Researcher: The target is a DUF2067 domain-containing protein from Thermofilum, possibly just one domain of it, and the binder is a nanobody.

Target: MKTSVKGVVLTFNFGSSAEALKFIEVLSKKVGRGAILGEIKGNKVKVFVPFSENYRKTVREIKLIYFELHSGADYRPKRFEISTVLSASNLKVAIPVQALVDALRLEGYEARLEGNHLVTNAKFQHLAELAEKISERYEEAARQRLAAPLRRLVAVVATHMNTSISDAIDLLQKLGFIESKNSELVLRFRPEDIMNKLRDFY

Starting nanobody: DVQLQESGGGLVQAGGSLRLSCAASGSSISKFLVGWWRQAPGKEREFVARIWNPRNSNLADSVKGRFTISIDSAENTLALQMNRLKPEDTAVYYCFAFSLDKYWGQGTQVTVSS

Co-folded model of the target and the binder:
């Protein structure tokens, strides 16, 4: 798109140029040529997806094609028992598991909960380390008078930005995601919508 | 609405310093997450630095220890002090101010010669 200085760039690494070429061939067949711009260089493929009404669907389709073609890849989401992740973590306080999911998503990982399992393409050691960082912020947030959804959001943002709880609140207010109402801080949007906006914002 | 105007770009030898400034008008800079992105010819736009209060800023790993970002609320300006410049810092530098709405400056060219 000629005027689209705004969009997302996806980078995919392959074991060989032949695999990279095969990926480009499949993309050209399954994804419209006007919807993306692909560049191949050696074993790497860069795909630019302009912002549009359907860009999230396009990004998801590209990633699915990558995963379908990349047998044995370390990039596929794996299932981790939640209790195993948390027991491997040196937590300051118990945390909502959704906070870990949210933080992973802010870092660009796929992450979701399925029953007693966390499904993510992040490495196990990273899960444990991130949970520890979140628990430190969640402990700090517990000293604030915040409703539970807001407490989780603030702890996640403070973790992601590597900042204090009060400075994370300041950021969320400046971004227009929370507001003061009757001397209380309230969310202006549903927590998941705020998280989606934060991911796309950066 | 806020309008942003960059200044301070130019040509500098490697190892030198430049200070970019971004003047805001129409609204207080303190209401926004503000910072700098840069784009070299033929390359992807790259995050450089952001700040939302005097205590809190983030810098890209590639510029940590060399660049400093600051706000002057009294002058309603954002500054980027760039030290020990390298040829790979050559780019157009864009000031930004983000809230729900996103505002950009027009850019200022920084060229670092070997």
């Amino acid at each position: 798109m000629k005027t689209s200085v705004k969009g997302v760039v996806l980078t995919f690494n392959f074991g060989s140029s032949a695999e990279a070429l095969k990926f480009i061939e499949v993309l050209s067949k399954k994804v419209g040529r006007g919807a993306i711009l692909g560049e191949i260089k050696g074993n790497k493929v860069k795909v630019f997806v302009p912002f549009s009404e359907n860009y999230r669907k396009t990004v998801r389709e590209i990633k699915l094609i990558y995963f379908e073609l990349h047998s044995g890849a370390d990039y596929r989401p794996k299932r981790f028992e939640i209790s195993t992740v948390l027991s491997a973590s040196n937590l300051k306080v118990a945390i909502p598991v959704q906070a870990l999911v949210d933080a992973l998503r802010l870092e660009g990982y796929e992450a979701r909960l399925e029953g007693n399992h966390l499904v993510t393409n992040a490495k196990f050691q990273h899960l444990a380390e991130l949970a520890e960082k979140i628990s430190e912020r969640y402990e700090e947030a517990a000293r604030q008078r915040l409703a539970a959804p807001l407490r989780r959001l603030v702890a996640v943002v403070a973790t992601h930005m590597n900042t204090s709880i009060s400075d994370a609140i300041d950021l969320l207010q400046k971004l227009g995601f929370i507001e003061s109402k009757n001397s209380e801080l309230v969310l202006r949007f549903r927590p998941e919508d705020i998280m989606n906006k934060l991911r796309d914002f950066y | 609405d806020v309008q942003l105007q960059e200044s301070g770009g130019g040509l500098v030898q490697a190892g030198g310093s430049l200070r970019l400034s971004c003047a805001a008008s129409g609204s207080s800079i303190s209401k926004f997450l503000v910072g700098w992105w840069r784009q070299a010819p033929g390359k992807e736009r790259e995050f450089v630095a952001r700040i939302w209060n005097p205590r809190n800023s983030n810098l890209a790993d590639s510029v940590k220890g060399r660049f400093t970002i600051s706000i002057d609320s009294a002058e309603n300006t954002l500054a980027l002090q760039m030290n020990r410049l390298k040829p790979e810092d050559t780019a157009v530098y864009y000031c930004f101010a983000f809230s729900l709405d996103k505002y950009w400056g027009q850019g200022t060219q920084v060229t670092v010669s070997s």

Where is the site?

Modeller: It combines hydrophobic target residues, including M161, L171, L175, F177 and F201, with charged ones such as D167 and K174. All structures and outcomes here are computed predictions, not assay measurements.

Researcher: Binder W52 lies against target M161, T163 and L171 and hydrogen-bonds to D167 and K174, while binder K102 touches target F201. What does W52Y+K102V do?

Modeller: It comes out far behind in the prediction, with no reliable placement. Tyrosine may cover less surface than tryptophan, but either substitution could be responsible.

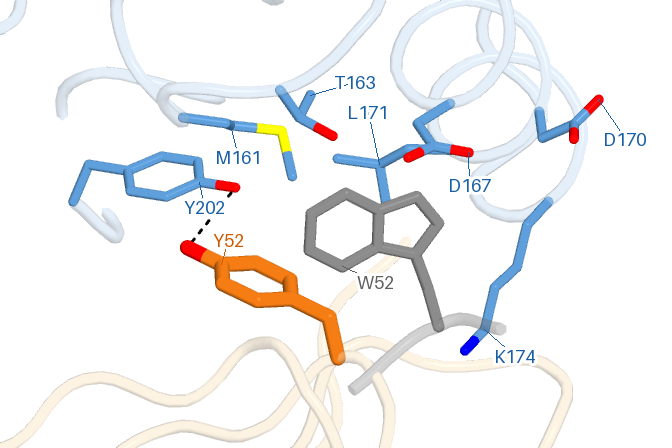
W52Y near target M161, L171 and K174, with the old side chain gray, the new one orange and target residues blue. These views use one predicted model apiece and draw its polar contacts as dashes; the text counts only contacts that most of the models share.

Researcher: And R50W+N56H? Binder R50 rests on target M161 and Y202, and binder N56 hydrogen-bonds to target T163 and D167.

Modeller: Predicted binding weakens greatly, and no convincing complex forms. The rings may fit poorly where flexible or small polar groups sat.

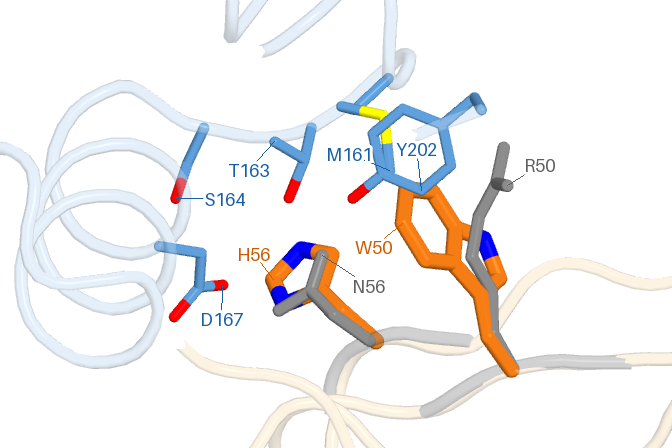
R50W+N56H overlaid on the parent's pose, near target M161, T163, D167 and Y202.

Researcher: In the binder's CDR2 loop, N53 hydrogen-bonds to target D167 and D170. How does N53S fare?

Modeller: It comes out ahead in the prediction and becomes the parent. Serine makes no lasting contact, but the nanobody shifts: its L33 and R50 leave target Y202, and its L33 and W37 meet target F201. Releasing asparagine's bonds may allow better seating.

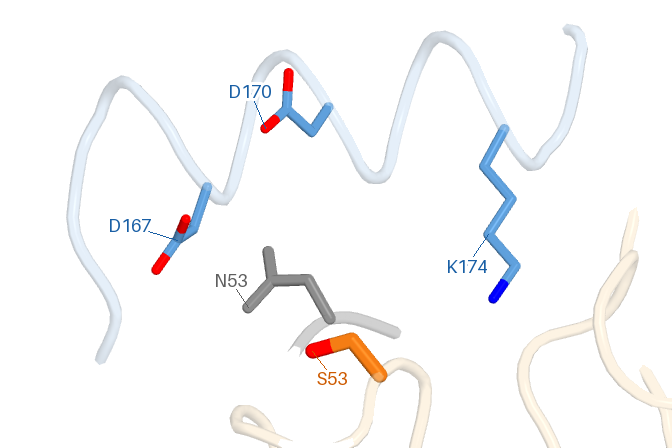
N53S near target D167, D170 and K174.

Researcher: Binder R55 forms a salt bridge with target D167, and F98, in CDR3, contacts target L175, F177, K197, L198 and F201. What about R55P+F98L?

Modeller: The pair is predicted to strengthen binding and is carried forward. Proline has no stable partner and leucine keeps only F201, while binder W52 and N56 gain hydrogen bonds to target D167. Other bonds disappear, so the contacts don't readily explain the gain.

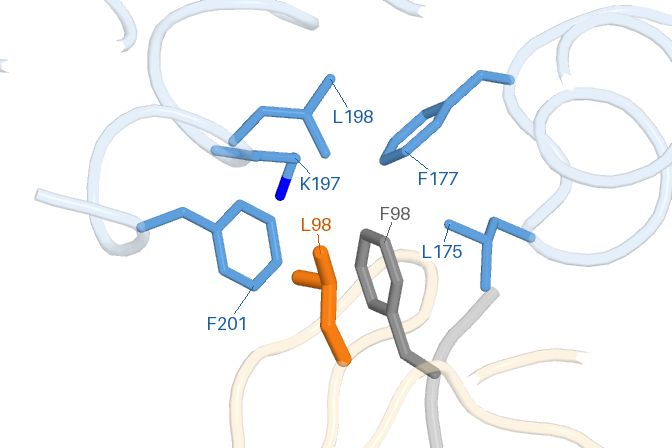
F98L near target L175, F177, K197, L198 and F201.

Researcher: Binder F96 and L98 both lean on target F201. What happens with F96H+L98R?

Modeller: The variant falls far behind in the prediction. In a shifted pose, histidine only grazes F201 and arginine lies against target L175. Polar replacements probably suit this hydrophobic patch poorly.

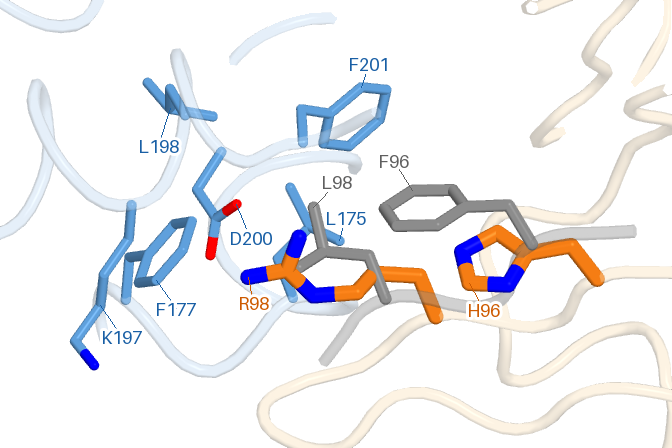
F96H+L98R near target L175, F177 and F201.

Researcher: L33T+F96S changes that same phenylalanine and CDR1's L33, which touches target L171, L175 and F201. The result?

Modeller: Much weaker predicted binding, without a dependable pose. Two small polar side chains presumably cannot replace the hydrophobic packing.

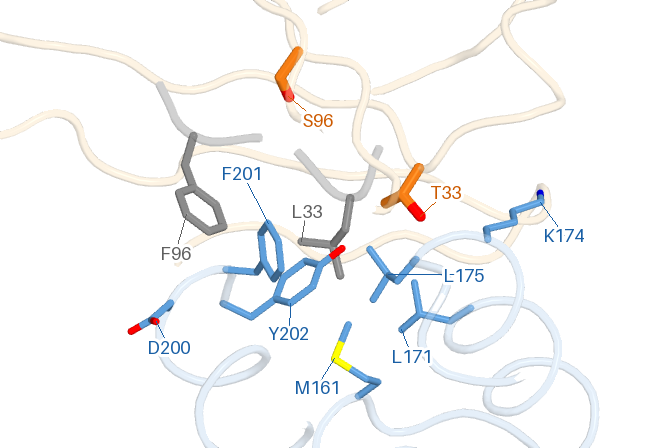
L33T+F96S near target L171, L175 and F201.

Researcher: Binder P55 has no consistent target contact. Does P55D matter?

Modeller: It comes out about level in the prediction, so the parent keeps proline. Aspartate finds no partner either, suggesting a tolerant position.

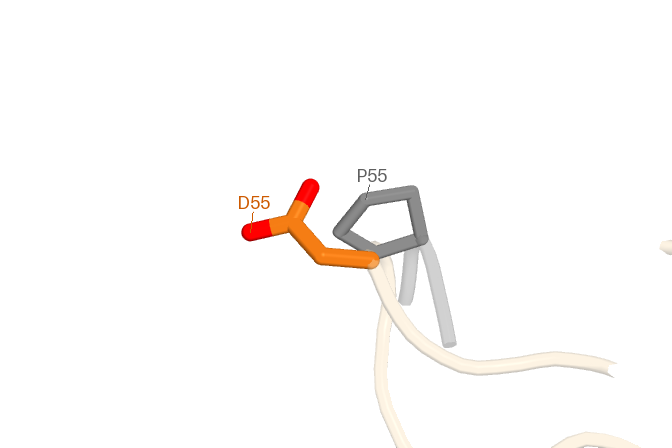
P55D, with no target residue close enough to draw.

Researcher: And P55D+K102S? Binder K102 now hydrogen-bonds to the backbone of target K197 and rests against D200.

Modeller: This is predicted to weaken binding sharply. The pose moves, and neither new residue holds the target. Since P55D alone is neutral, K102S is the likely cause, perhaps because serine lacks lysine's reach and charge.

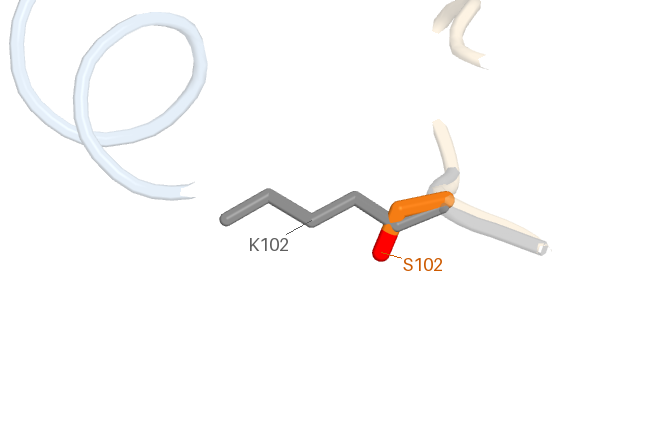
K102S, with no target residue within drawing range.

Researcher: What does F96L do alone, given that the binder's ring sits against target F201?

Modeller: It lands far behind the parent in the prediction. Leucine keeps no regular contact, and binder L33 loses target L171. Hydrophobicity alone seems insufficient here; the ring's size or flat face probably matters.

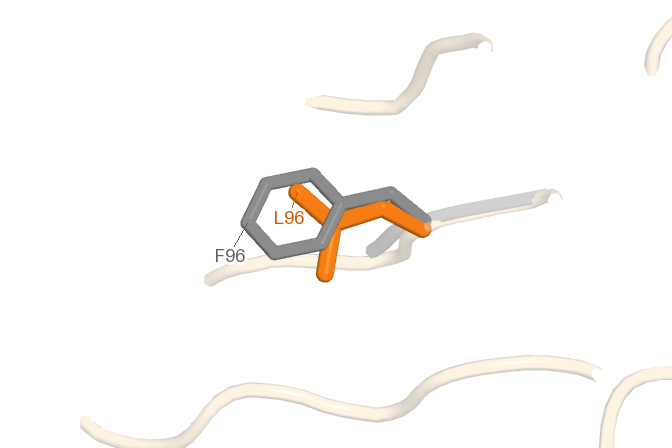
F96L, with no target residue near enough to show.

Researcher: Binder L33 and F96 share target F201, with L33 also on target L171 and L175. How about L33G+F96M?

Modeller: Modelled binding weakens greatly, and no trustworthy placement emerges. Glycine removes a side chain and methionine lacks a ring, so both may contribute.

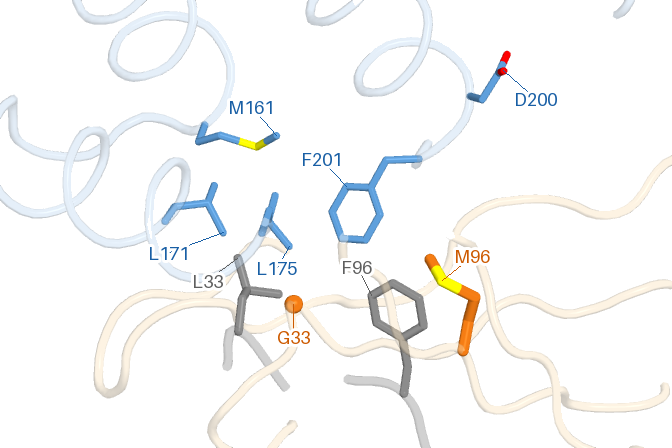
L33G+F96M near target L171, L175 and F201.

Researcher: Binder S53 just brushes target K174. Binder L100 contacts target G176, F177 and F189, and its backbone bonds to K197. What of S53D+L100I?

Modeller: It comes out ahead in the prediction and is the new parent. Aspartate forms a salt bridge with K174, while isoleucine keeps leucine's contacts and adds a backbone hydrogen bond with target L175. The binder's framework residues W37, R45 and E46 gain contacts with the target's tail, though binder W52 and N56 lose hydrogen bonds. Charge pairing and altered branching could both help.

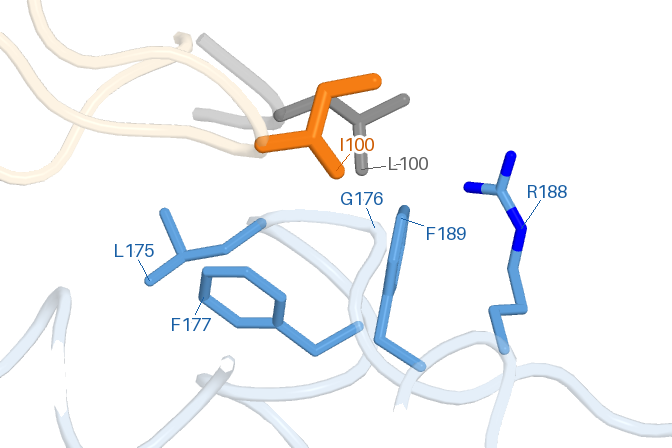
L100I near target L175, G176, F177 and F189.

Researcher: Binder L33 now sits against target M161 and L175. What follows from L33R?

Modeller: A large predicted weakening, with no settled pose. This hydrophobic spot probably cannot accommodate a long, charged side chain.

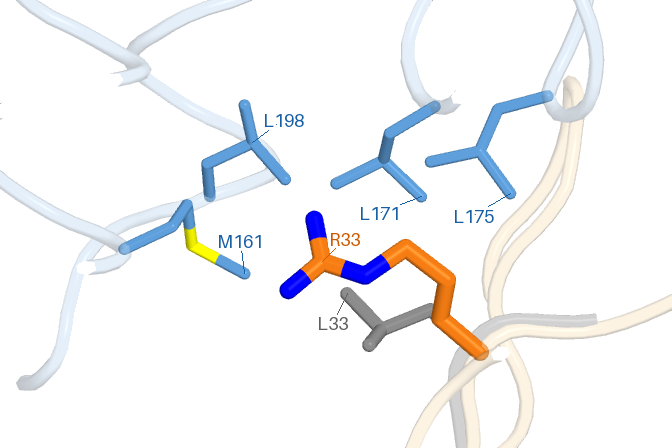
L33R overlaid on the parent's pose, near target M161, L171 and L175.

Researcher: The backbone of binder S30 bonds to target K174, and that of binder I100 to target L175 and K197. How does S30R+I100L compare?

Modeller: It comes out behind in the prediction. Arginine keeps the K174 bond, but leucine loses the L175 bond, and some framework contacts with the tail go. That hints that isoleucine seats the loop better, although its effect isn't isolated.

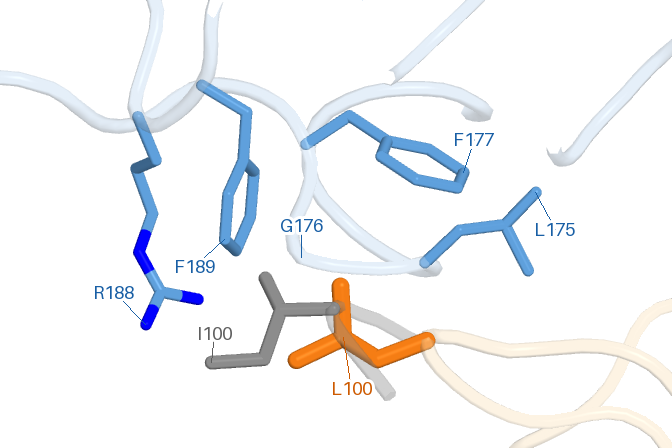
I100L near target L175, G176, F177 and F189.

Researcher: Binder R50 lies along target M161 and forms a salt bridge with D200. And R50I?

Modeller: The prediction puts it far behind, with no credible docking. Isoleucine cannot pair with D200, so arginine's charge and length likely matter.

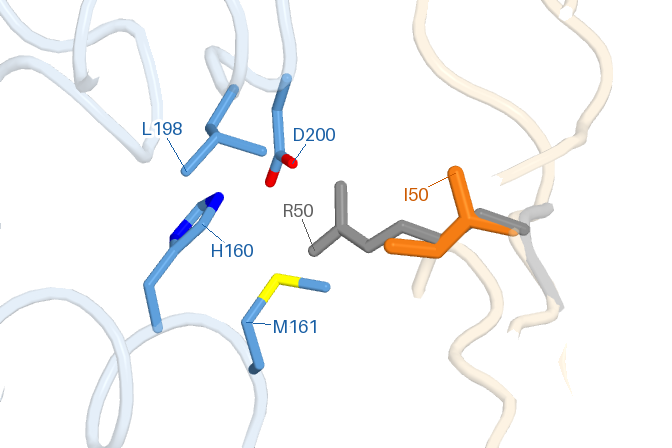
R50I overlaid on the parent's pose, near target M161 and D200.

Researcher: Binder S99 skims target L175, F177 and K197, beside binder I100 on target G176, F177 and F189. What does S99T+I100L give?

Modeller: Binding is predicted to weaken substantially. The nanobody shifts, threonine only brushes L175, and leucine lacks both the G176 contact and the L175 bond. Threonine's extra methyl may disturb the loop, compounding any cost of leucine.

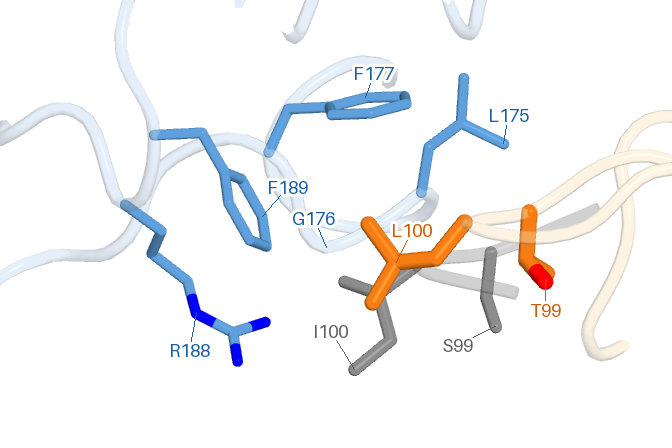
S99T+I100L near target L175, G176, F177 and F189.

Researcher: And L33F+S99F, replacing the binder's leucine on target M161 and L175 along with that lightly engaged serine?

Modeller: It trails far behind in the prediction and cannot be placed reliably. Either ring may be too bulky for its position.

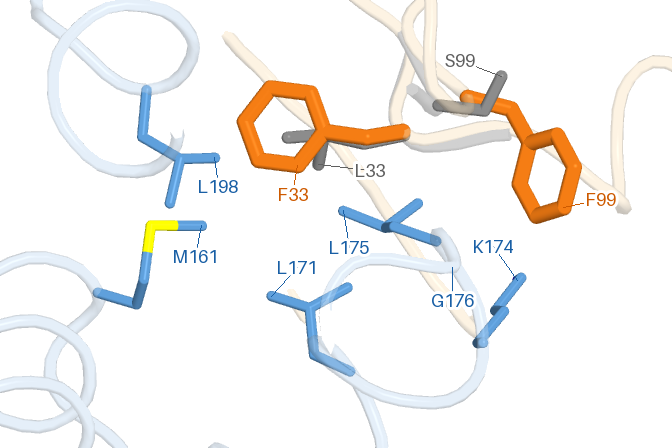
L33F+S99F overlaid on the parent's pose, near target M161, L171 and L175.

Researcher: Which design is best overall?

Modeller: The one carrying N53D+R55P+F98L+L100I, with position 53 reached by way of serine. It comes out far ahead of the start in the prediction, with a confidently modelled interface.

Final nanobody: DVQLQESGGGLVQAGGSLRLSCAASGSSISKFLVGWWRQAPGKEREFVARIWDPPNSNLADSVKGRFTISIDSAENTLALQMNRLKPEDTAVYYCFALSIDKYWGQGTQVTVSS

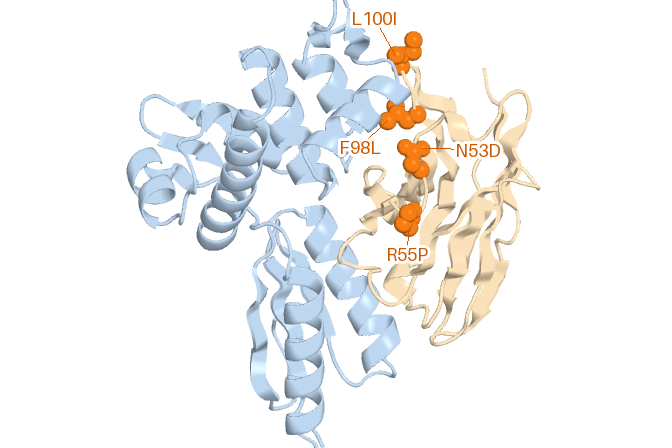
The final complex, with the target pale blue, the binder pale orange and side chains that differ from the start as orange spheres.

Researcher: What does this target want from a binder?

Modeller: The predictions favor hydrophobic packing supported by charge pairs. Binder L33 and W52 together cover target M161, L171 and L175, while binder I100 meets target G176, F177 and F189. Binder R50 pairs with target D200, binder D53 pairs with target K174, and the binder's long K102 reaches the backbone of target K197. Framework residues W37, R45, E46 and F47 hold the target's tail.

They also favor keeping phenylalanine at binder position 96, although it is not among the final contacts, and probably a small residue at 99. Position 55 accepts proline or aspartate. They argue against a charged replacement for L33, a hydrophobic one for R50, or shortening K102. Smaller or bulkier residues at 33 also look unfavorable, though that evidence comes only from paired substitutions.